User: How does a nanobody grip a largely helical surface where leucines and isoleucines lie among charged side chains? It has to cover the greasy patches while accommodating their polar neighbors. The target is the lysozyme inhibitor LprI N-terminal domain-containing protein from Nitratifractor, possibly just one domain of it.

Target: MKIFPRFIAGVFLSTALWAMPSDYCPQPPWCSTDWSLLSPGERTVCSDEILSIEDNLLSSIYRHLQFYPSIDVDALRLEEKAWLRRRNRIADRDELMLFYLERIRVLAERLARARRMR

Starting nanobody: QVQLQESGGGLVQPGGSLRLSCAASGRIINIYSMSWFRQAPGKEREFVAVALGFGGSTFYADSVQGRFTVSRDDAKNTVYLQMNSLKPEDTAVYYCAILERLSVRRFKLYWGQGTQVTVSS

Model: The structures and binding effects discussed here are all computed, and none is measured. Numbering runs sequentially along each chain, without an antibody scheme. Each round edits the best design so far, the incumbent, and is judged against it.

User: The first round edits binder Leu109 to Trp, in CDR3. The leucine rests on target Glu49, Ile50 and Ile53. What happens?

Model: The edit is predicted to impair binding, so leucine stays. No reliable pose emerges; the indole may be too bulky here.

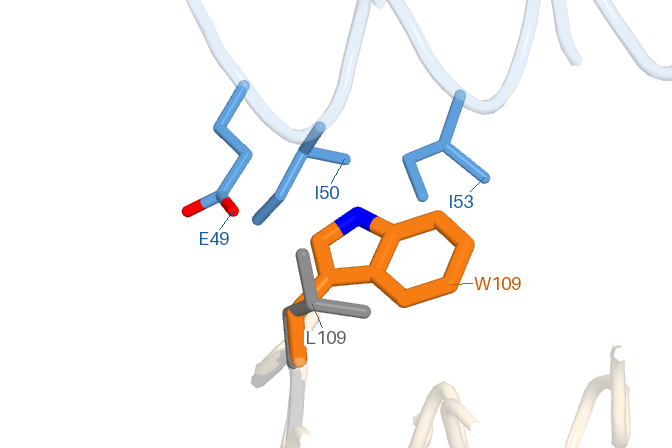
Leu109 to Trp, overlaid on the earlier pose, with the old side chain gray, the new one orange, and target Glu49, Ile50 and Ile53 blue. Each close-up shows one of several predicted models, with close polar atoms joined by dashes; the text follows the consensus of the predictions, so the two can differ.

User: What about Phe107 to Leu, in CDR3? The ring lies against target Met97 and Leu101.

Model: This is expected to enhance affinity greatly and gives a new incumbent. Leu107 meets target Ile50, while binder Arg105 gains contact with target Asp94. A smaller, branched side chain probably fits better among these helices.

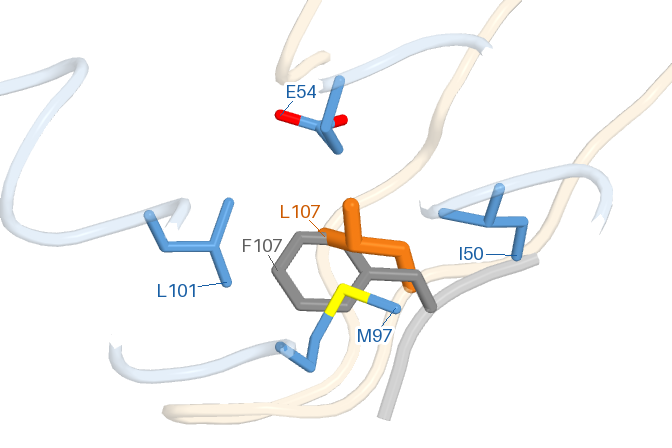
Phe107 to Leu, with target Ile50, Glu54, Met97 and Leu101.

User: And Gly53 to Val with Gly55 to Val? Neither CDR2 glycine touches the target consistently.

Model: The calculation favors the pair, and both carry forward. Val55 reaches target Ala108 and Glu109, while Val53 finds no steady partner. Binder Val50 and Phe59 leave target Leu57, and binder Gln65 loses its hydrogen bond to target His64. Added packing or a stiffer loop may outweigh those losses, but neither edit can be credited alone.

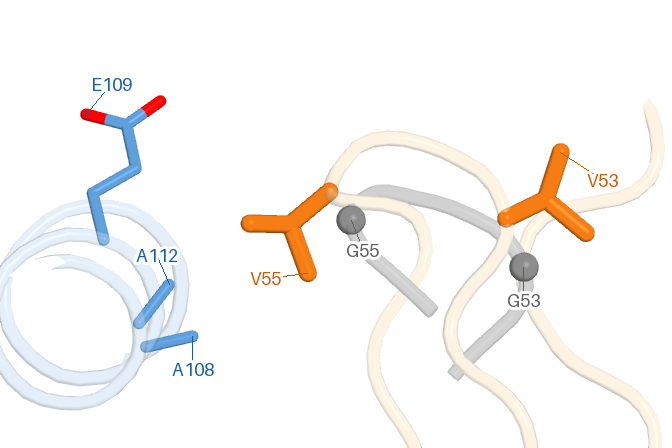
Gly53 to Val and Gly55 to Val, with target Ala108, Glu109 and Ala112.

User: How does Leu109 to Tyr fare, replacing the leucine beside target Glu49, Ile50 and Ile53?

Model: It is strongly disfavored, and the complex cannot be placed with confidence. Together with the tryptophan result, this suggests little room for large aromatics.

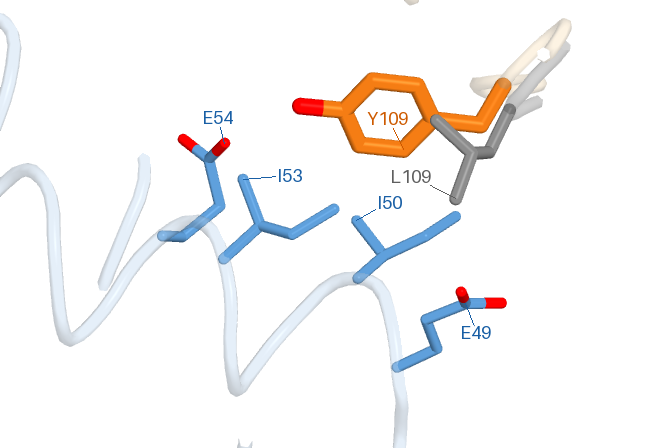
Leu109 to Tyr, overlaid on the earlier pose, with target Glu49, Ile50, Ile53 and Glu54.

User: Take Tyr32 to Ile in CDR1 with Arg105 to Trp in CDR3. The tyrosine hydrogen-bonds to target Glu54 and touches Leu101; the arginine lies along target Asp94 and Leu98.

Model: Predicted affinity falls sharply, with no dependable pose. Each edit removes a polar group beside a target carboxylate, so either could be responsible.

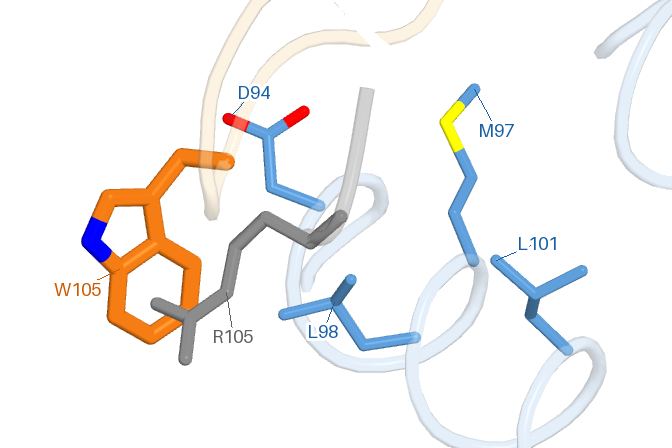
Binder Arg105 to Trp, with target Asp94, Met97, Leu98 and Leu101.

User: What of Phe59 to Ile in CDR2 with Arg101 to Asn in CDR3? The phenylalanine contacts target Ile61 and Leu111, and the arginine grazes target Leu101.

Model: Together they are predicted to impair binding severely. The pose is uncertain. Losing the ring's broad hydrophobic contact is a plausible cause, though the edits are not separated.

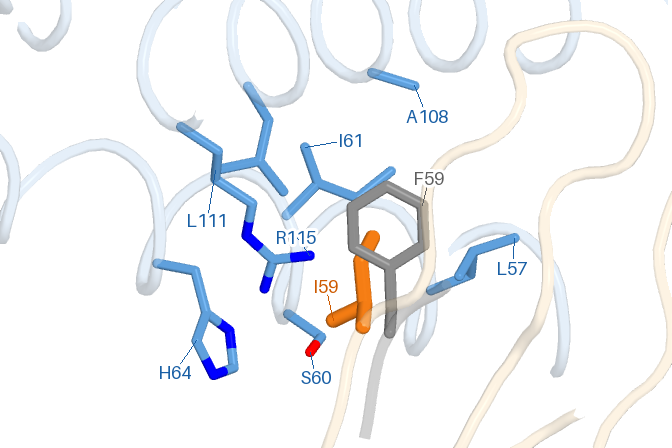
Phe59 to Ile, with target Leu57, Ile61, His64 and Leu111.

User: Suppose we edit binder Phe54 to Tyr and Arg105 to Leu. The CDR2 ring sits on the target's own Arg105 and Ala108; the binder's arginine touches target Asp94 and Leu98.

Model: The calculation strongly disfavors this combination. Tyr54 hydrogen-bonds to the backbone of target Arg105 but leaves Ala108, and Leu105 keeps only target Leu98. Removing a positive charge beside target Asp94 may be costly, although this round cannot assign blame.

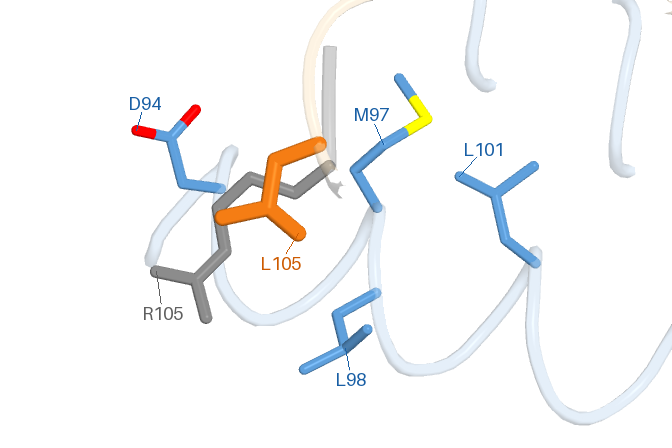
Binder Arg105 to Leu, with target Asp94, Met97, Leu98 and Leu101.

User: And Lys108 to Ala? This CDR3 lysine just brushes target Ile50.

Model: It is expected to reduce affinity, so lysine remains. Alanine makes no lasting contact, and so small a contact change does not explain the result.

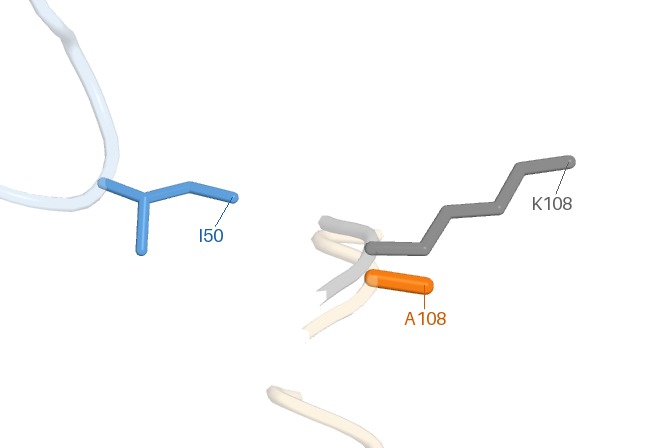
Lys108 to Ala, with target Ile50.

User: What does Arg106 to Leu do? This CDR3 arginine forms a salt bridge with target Asp94.

Model: The edit is disfavored. Leucine has no steady partner, and binder Tyr32 loses its packing against target Glu54. The missing charge pair is the likely cost.

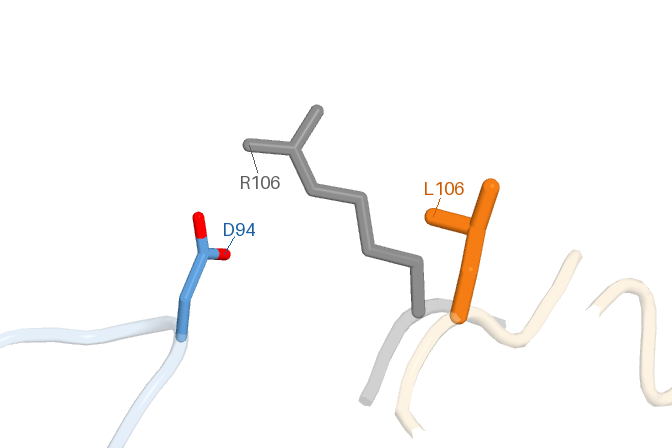
Arg106 to Leu, with target Asp94.

User: Consider Tyr32 to Gly with Leu107 to His. The tyrosine engages target Glu54 and Leu101, and the leucine touches target Ile50 and Leu101.

Model: A large loss of affinity is expected, and no trustworthy pose results. Glycine removes a ring and its hydrogen bond, while histidine brings polarity to a greasy patch; either or both could matter.

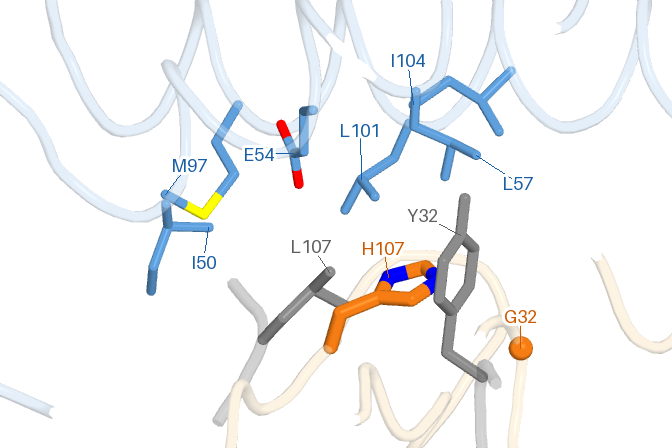
Tyr32 to Gly and Leu107 to His, with target Ile50, Glu54, Met97 and Leu101.

User: How about Tyr32 to Trp, replacing that same partner of target Glu54 and Leu101?

Model: This is predicted to improve binding and joins the incumbent. Trp32 keeps the hydrogen bond to target Glu54 and covers Ile104 as well as Leu101. Binder Arg101 also settles against target Leu101, and binder Leu107 against target Glu54, though binder Arg106 nears the like-charged target Arg93. The indole probably helps by combining a hydrogen-bond donor with a wider hydrophobic face.

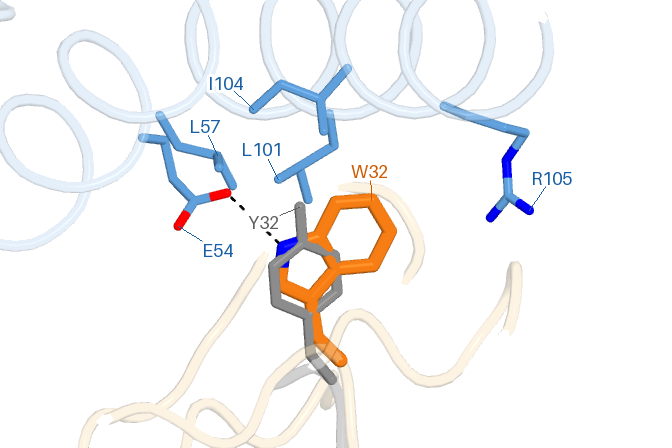
Tyr32 to Trp, with target Glu54, Leu57, Leu101 and Ile104.

User: What about Val55 to Met? The CDR2 valine touches target Ala108 and Glu109.

Model: The calculation disfavors it, so valine stays. Methionine reaches the same residues, but binder Leu52 loses target Leu57 and binder Phe54 loses target Ala108. The longer chain may unsettle its loop neighbors.

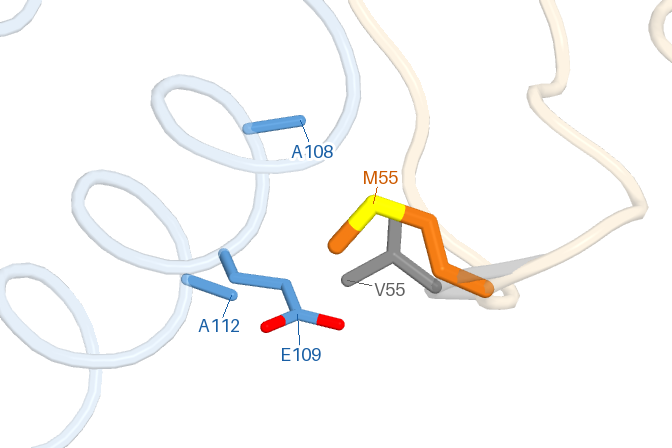
Val55 to Met, with target Ala108, Glu109 and Ala112.

User: And Phe54 to Tyr alone, where the ring meets target Arg105 and Ala108?

Model: Predicted binding is essentially unchanged, and the incumbent keeps phenylalanine. Tyrosine still lies on target Arg105, with contacts elsewhere both gained and lost. This points to binder Arg105 to Leu as the main liability in the earlier pair, although that design lacks Trp32.

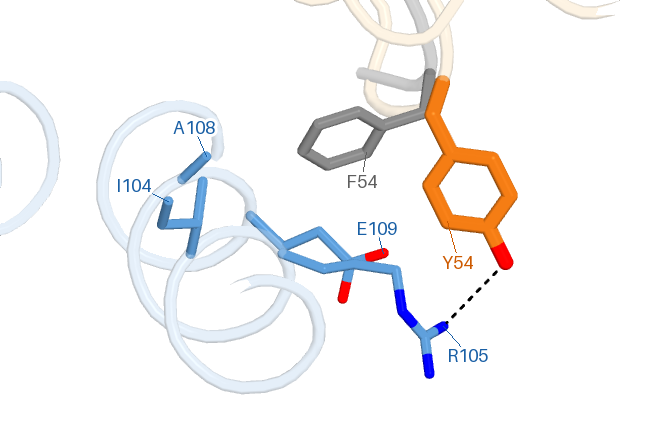
Phe54 to Tyr, with target Ile104, Arg105, Ala108 and Glu109.

User: What follows from Leu107 to Tyr? The leucine now contacts target Ile50, Glu54, Met97 and Leu101.

Model: It is expected to reduce affinity substantially. No convincing pose appears, plausibly because the ring crowds a space that suits leucine.

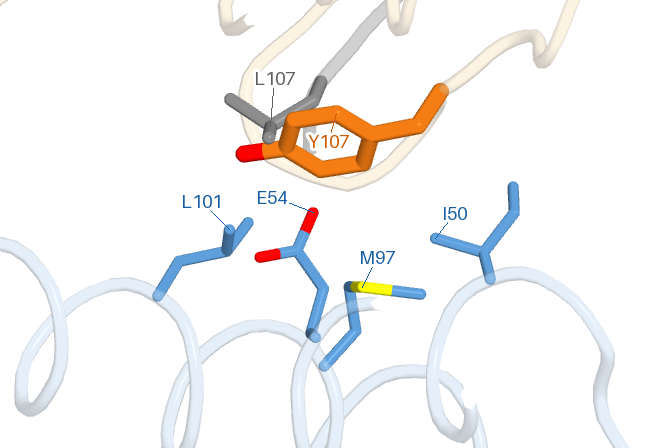
Leu107 to Tyr, with target Ile50, Glu54, Met97 and Leu101.

User: Take Ser57 to Ile with Leu107 to Phe. The CDR2 serine skims target Ala112, and the leucine has the partners just named.

Model: The pair is heavily disfavored. Ile57 reaches target Ala108, Leu111 and Ala112, but Phe107 lacks the contacts with target Ile50 and Glu54, and binder Trp32 loses target Ile104. The earlier advantage of leucine makes phenylalanine the likelier cause, without clearing isoleucine.

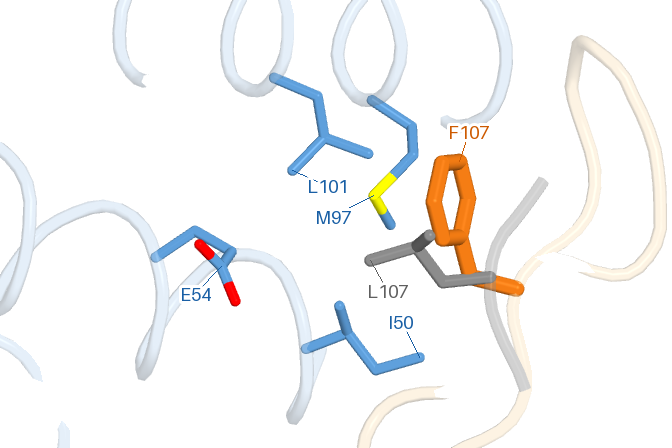
Leu107 to Phe, with target Ile50, Glu54, Met97 and Leu101.

User: And Val50 to Ala with Ser57 to Val, both in CDR2? The old residues lightly touch target Leu57 and Ala112, respectively.

Model: These edits are predicted to improve binding, and both are kept. Val57 rests on target Ala112, while Ala50 still only grazes target Leu57. In the framework, Phe47 gains target Asn56 and Leu57, and Arg45 hydrogen-bonds to the backbone of target Tyr24. Binder Phe37, Leu52 and Phe54 lose some packing. Valine may add useful nonpolar surface while alanine lets the framework settle, but their contributions are not isolated.

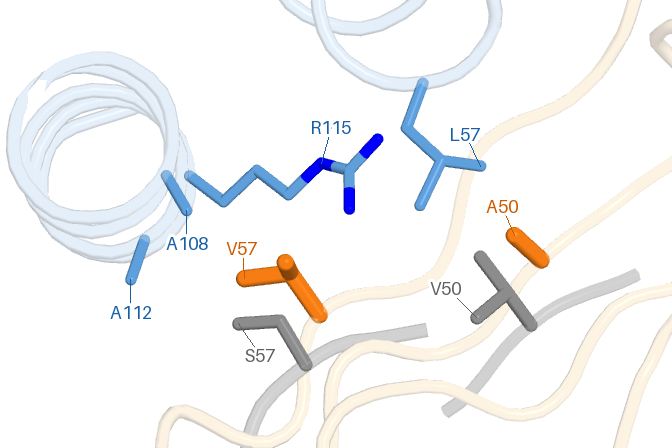
Val50 to Ala and Ser57 to Val, with target Leu57, Ala108, Ala112 and Arg115.

User: Which design comes out best overall?

Model: The present incumbent, which the calculation favors far above the start and models with a confident interface. It carries Tyr32 to Trp, Val50 to Ala, Gly53 to Val, Gly55 to Val, Ser57 to Val and Phe107 to Leu.

Final nanobody: QVQLQESGGGLVQPGGSLRLSCAASGRIINIWSMSWFRQAPGKEREFVAAALVFVGVTFYADSVQGRFTVSRDDAKNTVYLQMNSLKPEDTAVYYCAILERLSVRRLKLYWGQGTQVTVSS

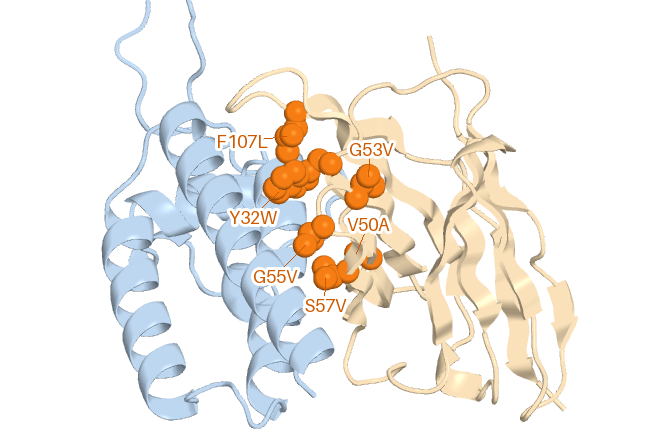
The whole final complex, with the target pale blue, the binder pale orange, and side chains that differ from the start as orange spheres.

User: So what does this target want from a binder?

Model: The predictions favor leucines at binder positions 107 and 109, against the hydrophobic patch around target Ile50. At binder position 32 they favor an aromatic hydrogen-bond donor for target Glu54, with tryptophan ahead of tyrosine. They also favor keeping binder Arg105 and Arg106 near target Asp94, and binder Lys108 for less clear reasons.

In CDR2, compact nonpolar side chains at 55 and 57 and the ring of Phe59 appear to suit the helical surface, though that evidence comes mostly from paired edits. Position 54 accepts phenylalanine or tyrosine. Framework Phe37, Arg45, Phe47 and Trp111 also carry the modelled interface, but no edit tests them.

The calculations argue against aromatics at binder positions 107 and 109, methionine at 55, and trading the polar partners of the target's carboxylates for hydrophobic bulk alone.